Fitting a nanobody to an acidic helical surface

How does a protein grip a surface where carboxylates sit right beside greasy side chains? Covering the greasy parts releases water, but burying a charge is costly unless something takes the water's place. That is the problem posed by our target, a bacterial protein containing the N-terminal domain of transcription elongation factor GreA/GreB. All the structures and outcomes here are computed predictions, and none has been measured.

Here is the target: MPPKFEGGFLKSMDPKKLKVEKLKMWNENLAKLEEQLVVVQHKKGAAAQEGDLSENAAYTMAIEDAETLRVQIDQVKKIISDIEKS

And here is the starting nanobody: QVQLQESGGGLVQAGDSLRLSCAASGRTFSIYLMGWFRQAPGKEREFVAGINVKRGRTHYADFVKGRFTISRDNVKNTVYLQMNSLKPEDTAVYYCAAKGFDPEGGIILFDGYWGQGTQVTVSS

Numbering runs sequentially along each chain, with no antibody scheme. One target helix presents the acids E64, D65 and E67 among M61, T68 and L69, while another offers N29, K32, L33 and Q36. Each variant is made from the best design so far, which we call the baseline.

We begin with G105N and L109V in the binder's CDR3 loop, where G105 grazes target N29 and L33, and L109 grazes target D65. The pair appears to impair predicted binding. No reliable pose emerges, so contacts cannot tell us why, and we keep the starting design.

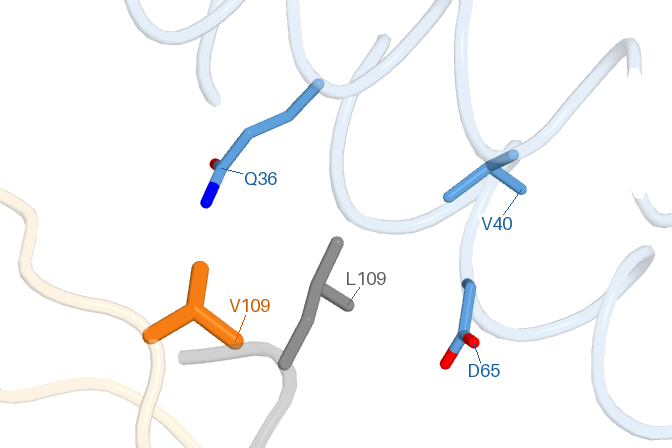
L109V near target Q36, V40 and D65, with the variant laid onto the earlier pose; in the close-ups, old side chains are gray, new ones orange and target residues blue. Here and below, any dashes link polar atoms that lie close in one sampled model; the text follows the consensus of the predictions, so the two can differ.

Next come L33R, K54R and I108L. Binder L33 rests against target M61 and E64, K54 has no steady partner, and I108 brushes target Q36. The binder bearing these replacements is predicted to engage the target more tightly, and it becomes the baseline. R33 keeps the contact with M61 and forms salt bridges to target E64 and D65, L108 meets target K32, and R54 stays free. Arginine plausibly suits this spot because its hydrocarbon stem can lie on methionine while its tip pairs with the acids, though the three replacements share the credit.

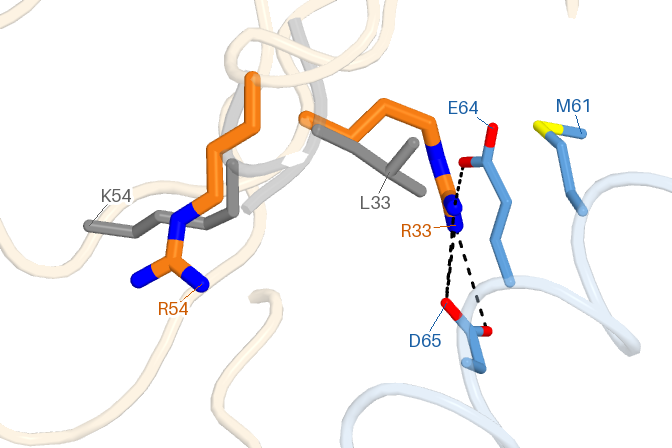
L33R and K54R, with target M61, E64 and D65.

Now take I107L and F110M. Binder I107 only skims target N29 and L33, and F110 makes no lasting contact. The prediction is a likely better binder, so both replacements are carried forward. L107 settles against target K32 and L33, and M110 against target Q36 and V39. Better-shaped packing along this helix may be the reason, apparently outweighing the loss of a salt bridge from binder K99 to target D65.

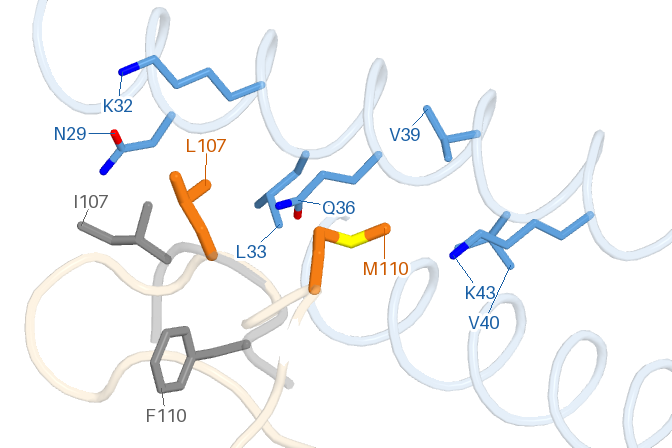
I107L and F110M, with target residues including K32, L33, Q36 and V39.

Consider Y32K with R57W. Binder Y32 hydrogen-bonds to target D65 and lies against both D65 and T68, while R57 leans on target T60. These replacements appear to impair modelled binding severely, and the baseline stands. W57 reaches target E64 and the K99 bridge returns, but the new lysine finds no steady partner. Binder F101 also leaves target L69, and G105 loses its backbone hydrogen bond to target N29. A positive charge near acids, it seems, is not enough by itself.

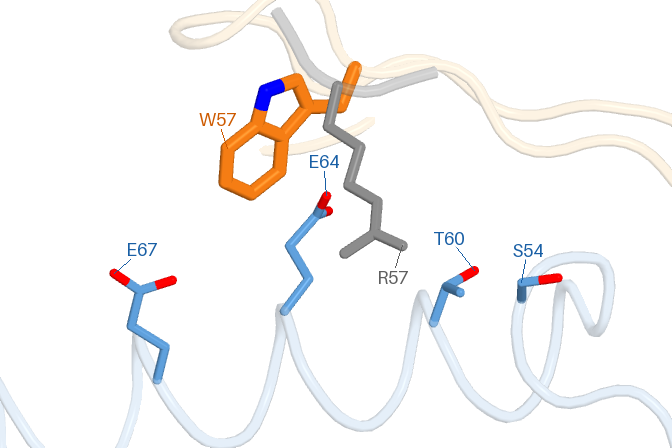
R57W, with target S54, T60, E64 and E67.

Another variant pairs Y32Q with G106Q, changing that same tyrosine and a glycine whose backbone hydrogen-bonds to target Q72. This binder is expected to engage the target far less tightly than the baseline does. Q32 hardly reaches target T68, Q106 lies against target N29, and the pose shifts, with binder F101 losing target T68 and L69. Glutamine can form hydrogen bonds, but it probably supplies neither the ring's flat surface nor glycine's backbone freedom.

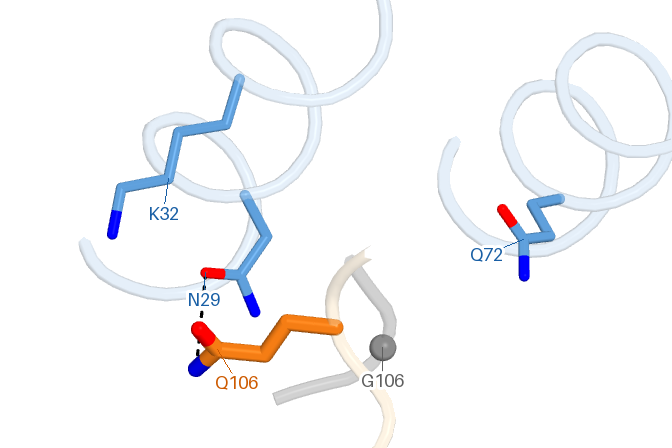
G106Q, with target N29, K32 and Q72.

What about R33A and M110F? Binder R33 spans target M61, E64 and D65, and M110 touches target Q36 and V39. By prediction, this is likely a poorer binder than the baseline. A33 makes no steady contact, and the restored F110 just grazes target M61. Alanine is too short to reach the acids and has no charge to offer them, which may explain the decline, along with the lost methionine packing.

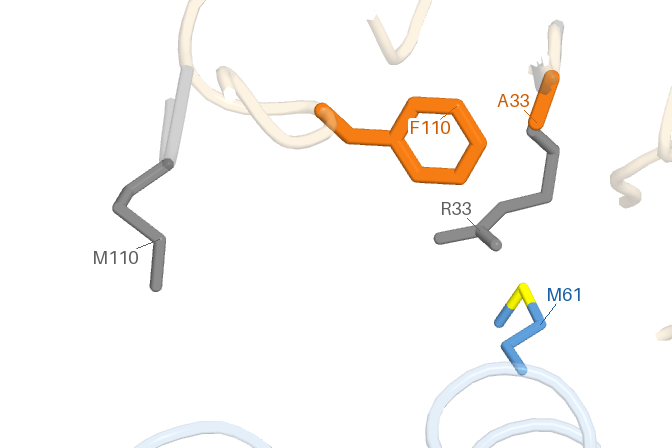
M110F and R33A, with target M61 and the old binder laid onto the new pose.

With Y32N and L107V, we alter the tyrosine over target D65 and T68 and the leucine against target K32 and L33. The combination appears to weaken computed binding greatly. N32 only brushes target T68 and Q72, and V107 holds nothing steadily. Both side chains are probably too short for these jobs, and new contacts from binder F101 to target L33 and binder E104 to target W26 do not compensate.

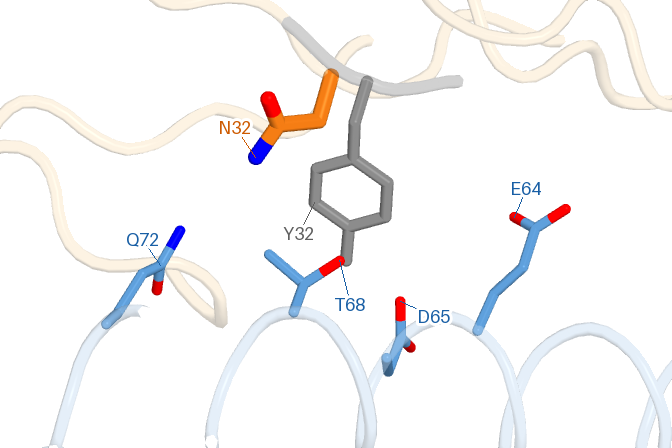
Y32N, with target E64, D65, T68 and Q72.

We turn to R33S, R55S and L107I. Binder R33 pairs with target E64 and D65, R55 pairs with target E67, and L107 sits on target K32 and L33. The variant is predicted to hold the target far less tightly than the baseline does. There is no trustworthy pose to inspect, so we can only suspect the cost of removing the acids' charged partners.

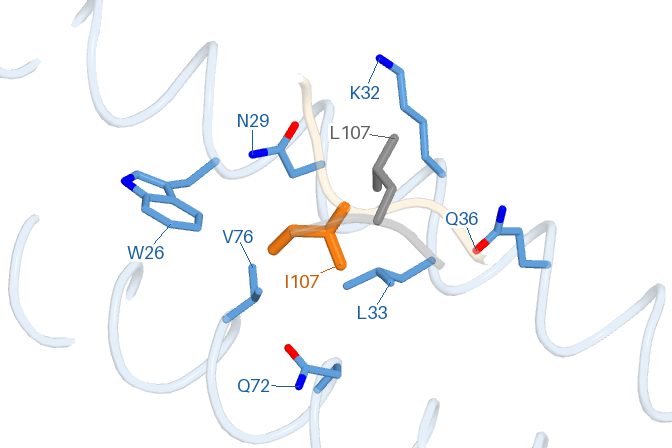
L107I, with target residues including N29, K32, L33 and Q36.

Then we have Y32R, R54Q and R55Q. In the baseline, Y32 bonds to target D65, R54 lightly touches target T68, and R55 bridges to target E67. The computed verdict is a likely much poorer binder. Here too the pose is uncertain, which leaves the loss of the ring and of the E67 bridge as possible causes only.

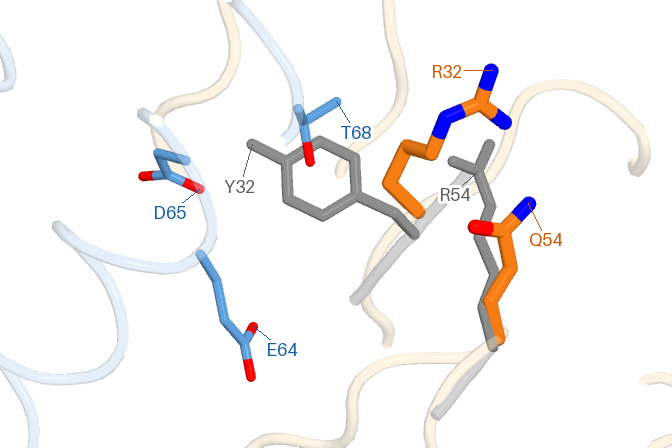
Y32R and R54Q, with target E64, D65 and T68.

R33N and L107I replace the arginine facing target M61, E64 and D65 and the leucine facing target K32 and L33. Together they appear to impair predicted binding sharply. N33 scarcely meets target E64, and I107 skims target L33 and Q36. The backbone hydrogen bonds of binder G105 and G106 also go. A neutral amide cannot make salt bridges, and isoleucine, branching closer to the backbone than leucine, may seat the loop less well.

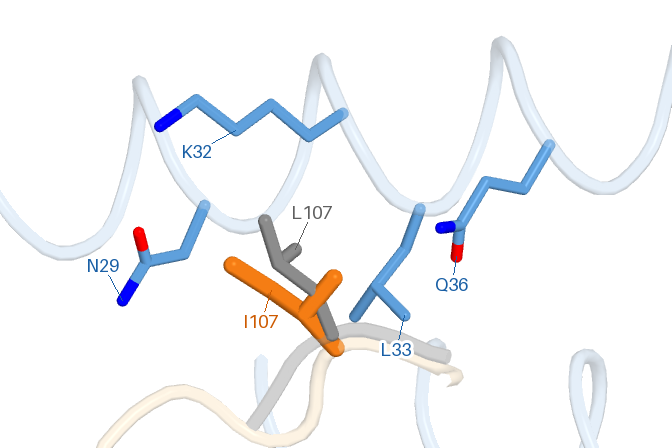
L107I, with target N29, K32, L33 and Q36.

Now try Y32H with L108I. Binder Y32 covers target D65 and T68, while L108 touches target L69 and hydrogen-bonds through its backbone to target Q36. This binder is modelled as engaging much less tightly than the baseline. H32 keeps T68 but loses D65, and I108 has no stable contact. Both replacements look conservative, yet histidine lacks the reach of tyrosine's hydroxyl, and the altered branching may unsettle CDR3.

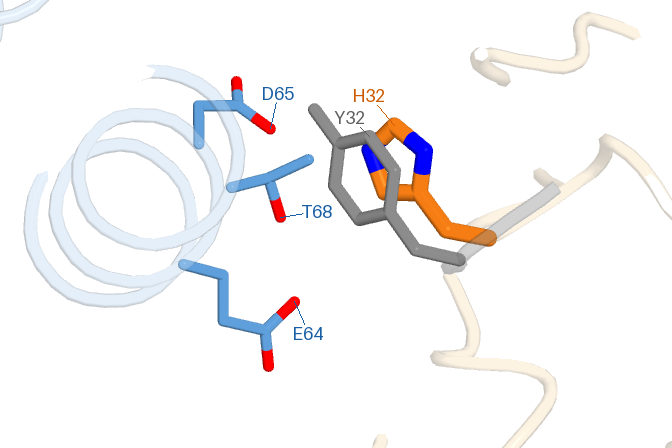
Y32H, with target E64, D65 and T68.

The next variant combines R33S, L107I and M110L. The old residues contact, respectively, the target's M61 and neighbouring acids, its K32 and L33, and its Q36 and V39. The prediction points to a far poorer binder than the baseline. L110 finds target V40, but S33 has no steady partner and I107 merely grazes target Q36. Binder K99 regains target D65, which apparently cannot make up for the missing arginine and leucine contacts.

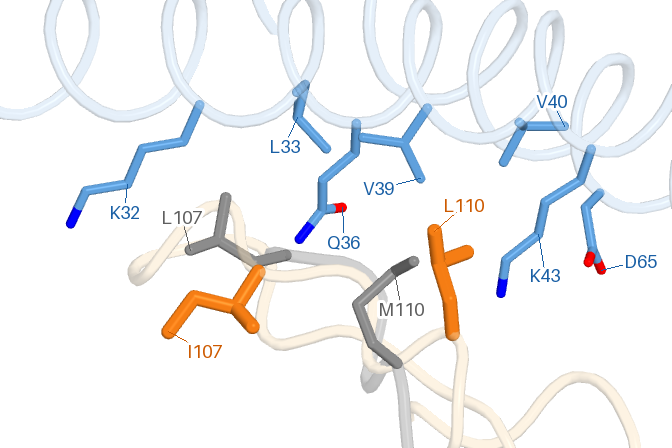
L107I and M110L, with target residues including K32, L33, Q36, V39 and V40.

G105I and L108F both fall in CDR3. The backbone of G105 bonds to target N29, and L108 contacts target Q36 and L69. The pair appears to impair modelled binding. I105 makes no lasting contact, F108 lies against target N29, and binder G106 loses its bond to target Q72. The added bulk may distort a loop that binds partly through its backbone.

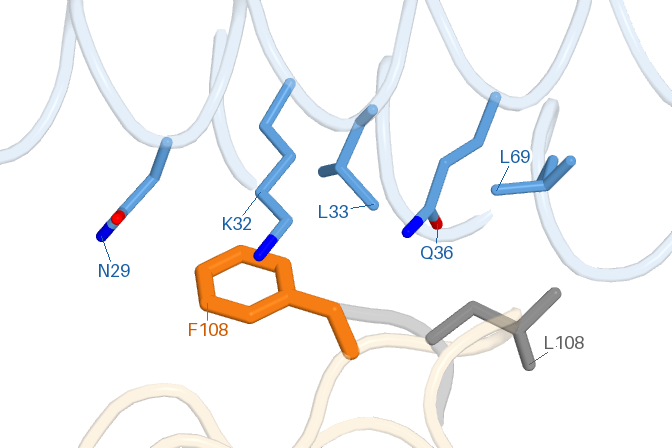
L108F, with target N29, K32, L33, Q36 and L69.

In the same loop are F101Q and G106W. F101 lies across target T68, L69 and Q72, and the G106 backbone bonds to that same Q72. The resulting binder is expected to engage less tightly than the baseline. W106 preserves the backbone bond, while Q101 retains only Q72. Lost nonpolar packing is a reasonable explanation, although the tryptophan may have its own cost.

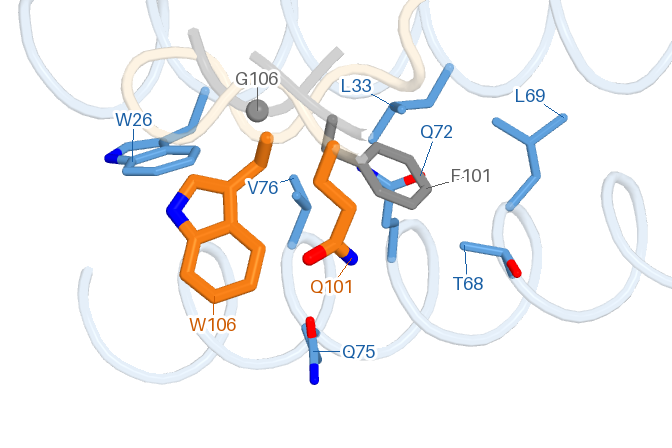
F101Q and G106W, with target residues including T68, L69 and Q72.

Y32R and L107F revisit the tyrosine at target D65 and T68 and the leucine at target K32 and L33. As computed, this is likely a far poorer binder than the baseline. No dependable pose is available to explain it, though the result fits the other variants that give up the tyrosine.

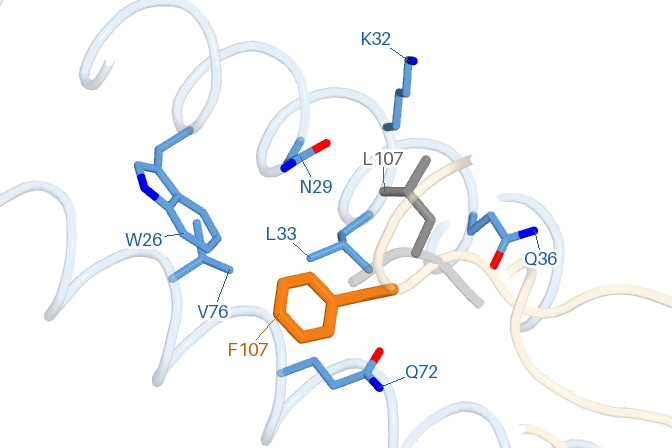
L107F, with target residues including N29, K32, L33 and Q36.

Now consider P103Y and D111T, at CDR3 positions with no steady target contact. These replacements appear to improve predicted binding, and both join the baseline. Neither new residue holds the target either, but the loop's contacts rearrange. Binder K99 regains target D65, L107 trades target K32 for E28, and the L108 backbone bonds to target N29, while G105 and G106 lose their backbone bonds. Removing a rigid proline and a negative charge might help the loop settle on an acidic surface, but the contacts do not establish the cause.

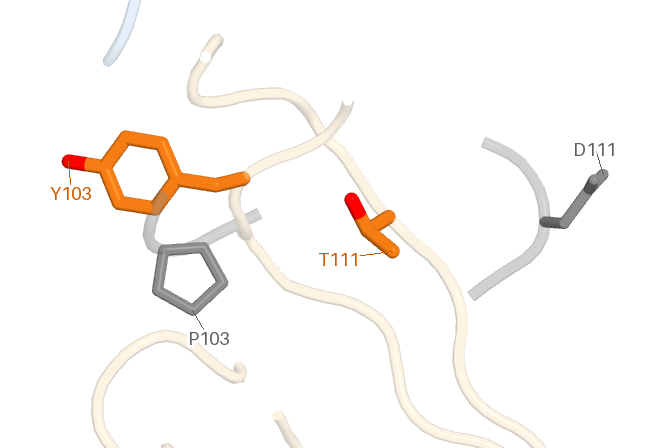
P103Y and D111T, with the old binder laid onto the new pose and no target residue close enough to draw.

That variant is the best overall, and its predicted binding is far better than that of the starting design. It carries L33R, K54R, P103Y, I107L, I108L, F110M and D111T, and its modelled interface is a confident one.

Here is its sequence: QVQLQESGGGLVQAGDSLRLSCAASGRTFSIYRMGWFRQAPGKEREFVAGINVRRGRTHYADFVKGRFTISRDNVKNTVYLQMNSLKPEDTAVYYCAAKGFDYEGGLLLMTGYWGQGTQVTVSS

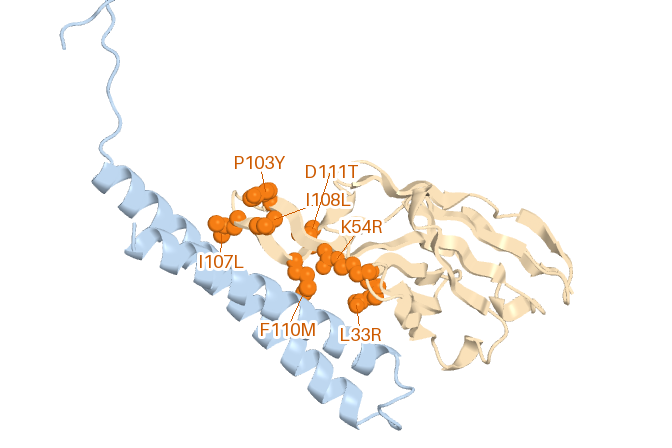
The whole final complex, with the target pale blue, the binder pale orange and the side chains that differ from the start as orange spheres.

So what does this target want? Replacements always come in groups here, so each positional lesson is an inference. At the acidic helix, the predictions favor tyrosine at binder position 32, combining a ring on target T68 with a hydrogen bond to D65, and arginine at 33, covering target M61 while pairing with E64 and D65. Around them, binder N52 and H59 hydrogen-bond to target E64, and R55 pairs with target E67. Aromatic rings supply packing, with binder F47 on target A57 and M61, and F101 on target T68, L69 and Q72.

Further along CDR3, the predictions favor leucines at 107 and 108 and methionine at 110, with tyrosine at 103 and threonine at 111 perhaps helping indirectly. This stretch can change partners: in the final model, L109 lies on target K32 and L33, while M110 touches target D65 and L69 and bonds through its backbone to Q36.

The predictions disfavor variants that swap binder Y32 for a basic residue, an amide or histidine, shorten R33, put isoleucine or valine at 107, or enlarge G105. And since the K99 salt bridge appears in many poorer variants as well as the best one, they favor preserving the whole fit of packing and charge over gaining any single attractive contact.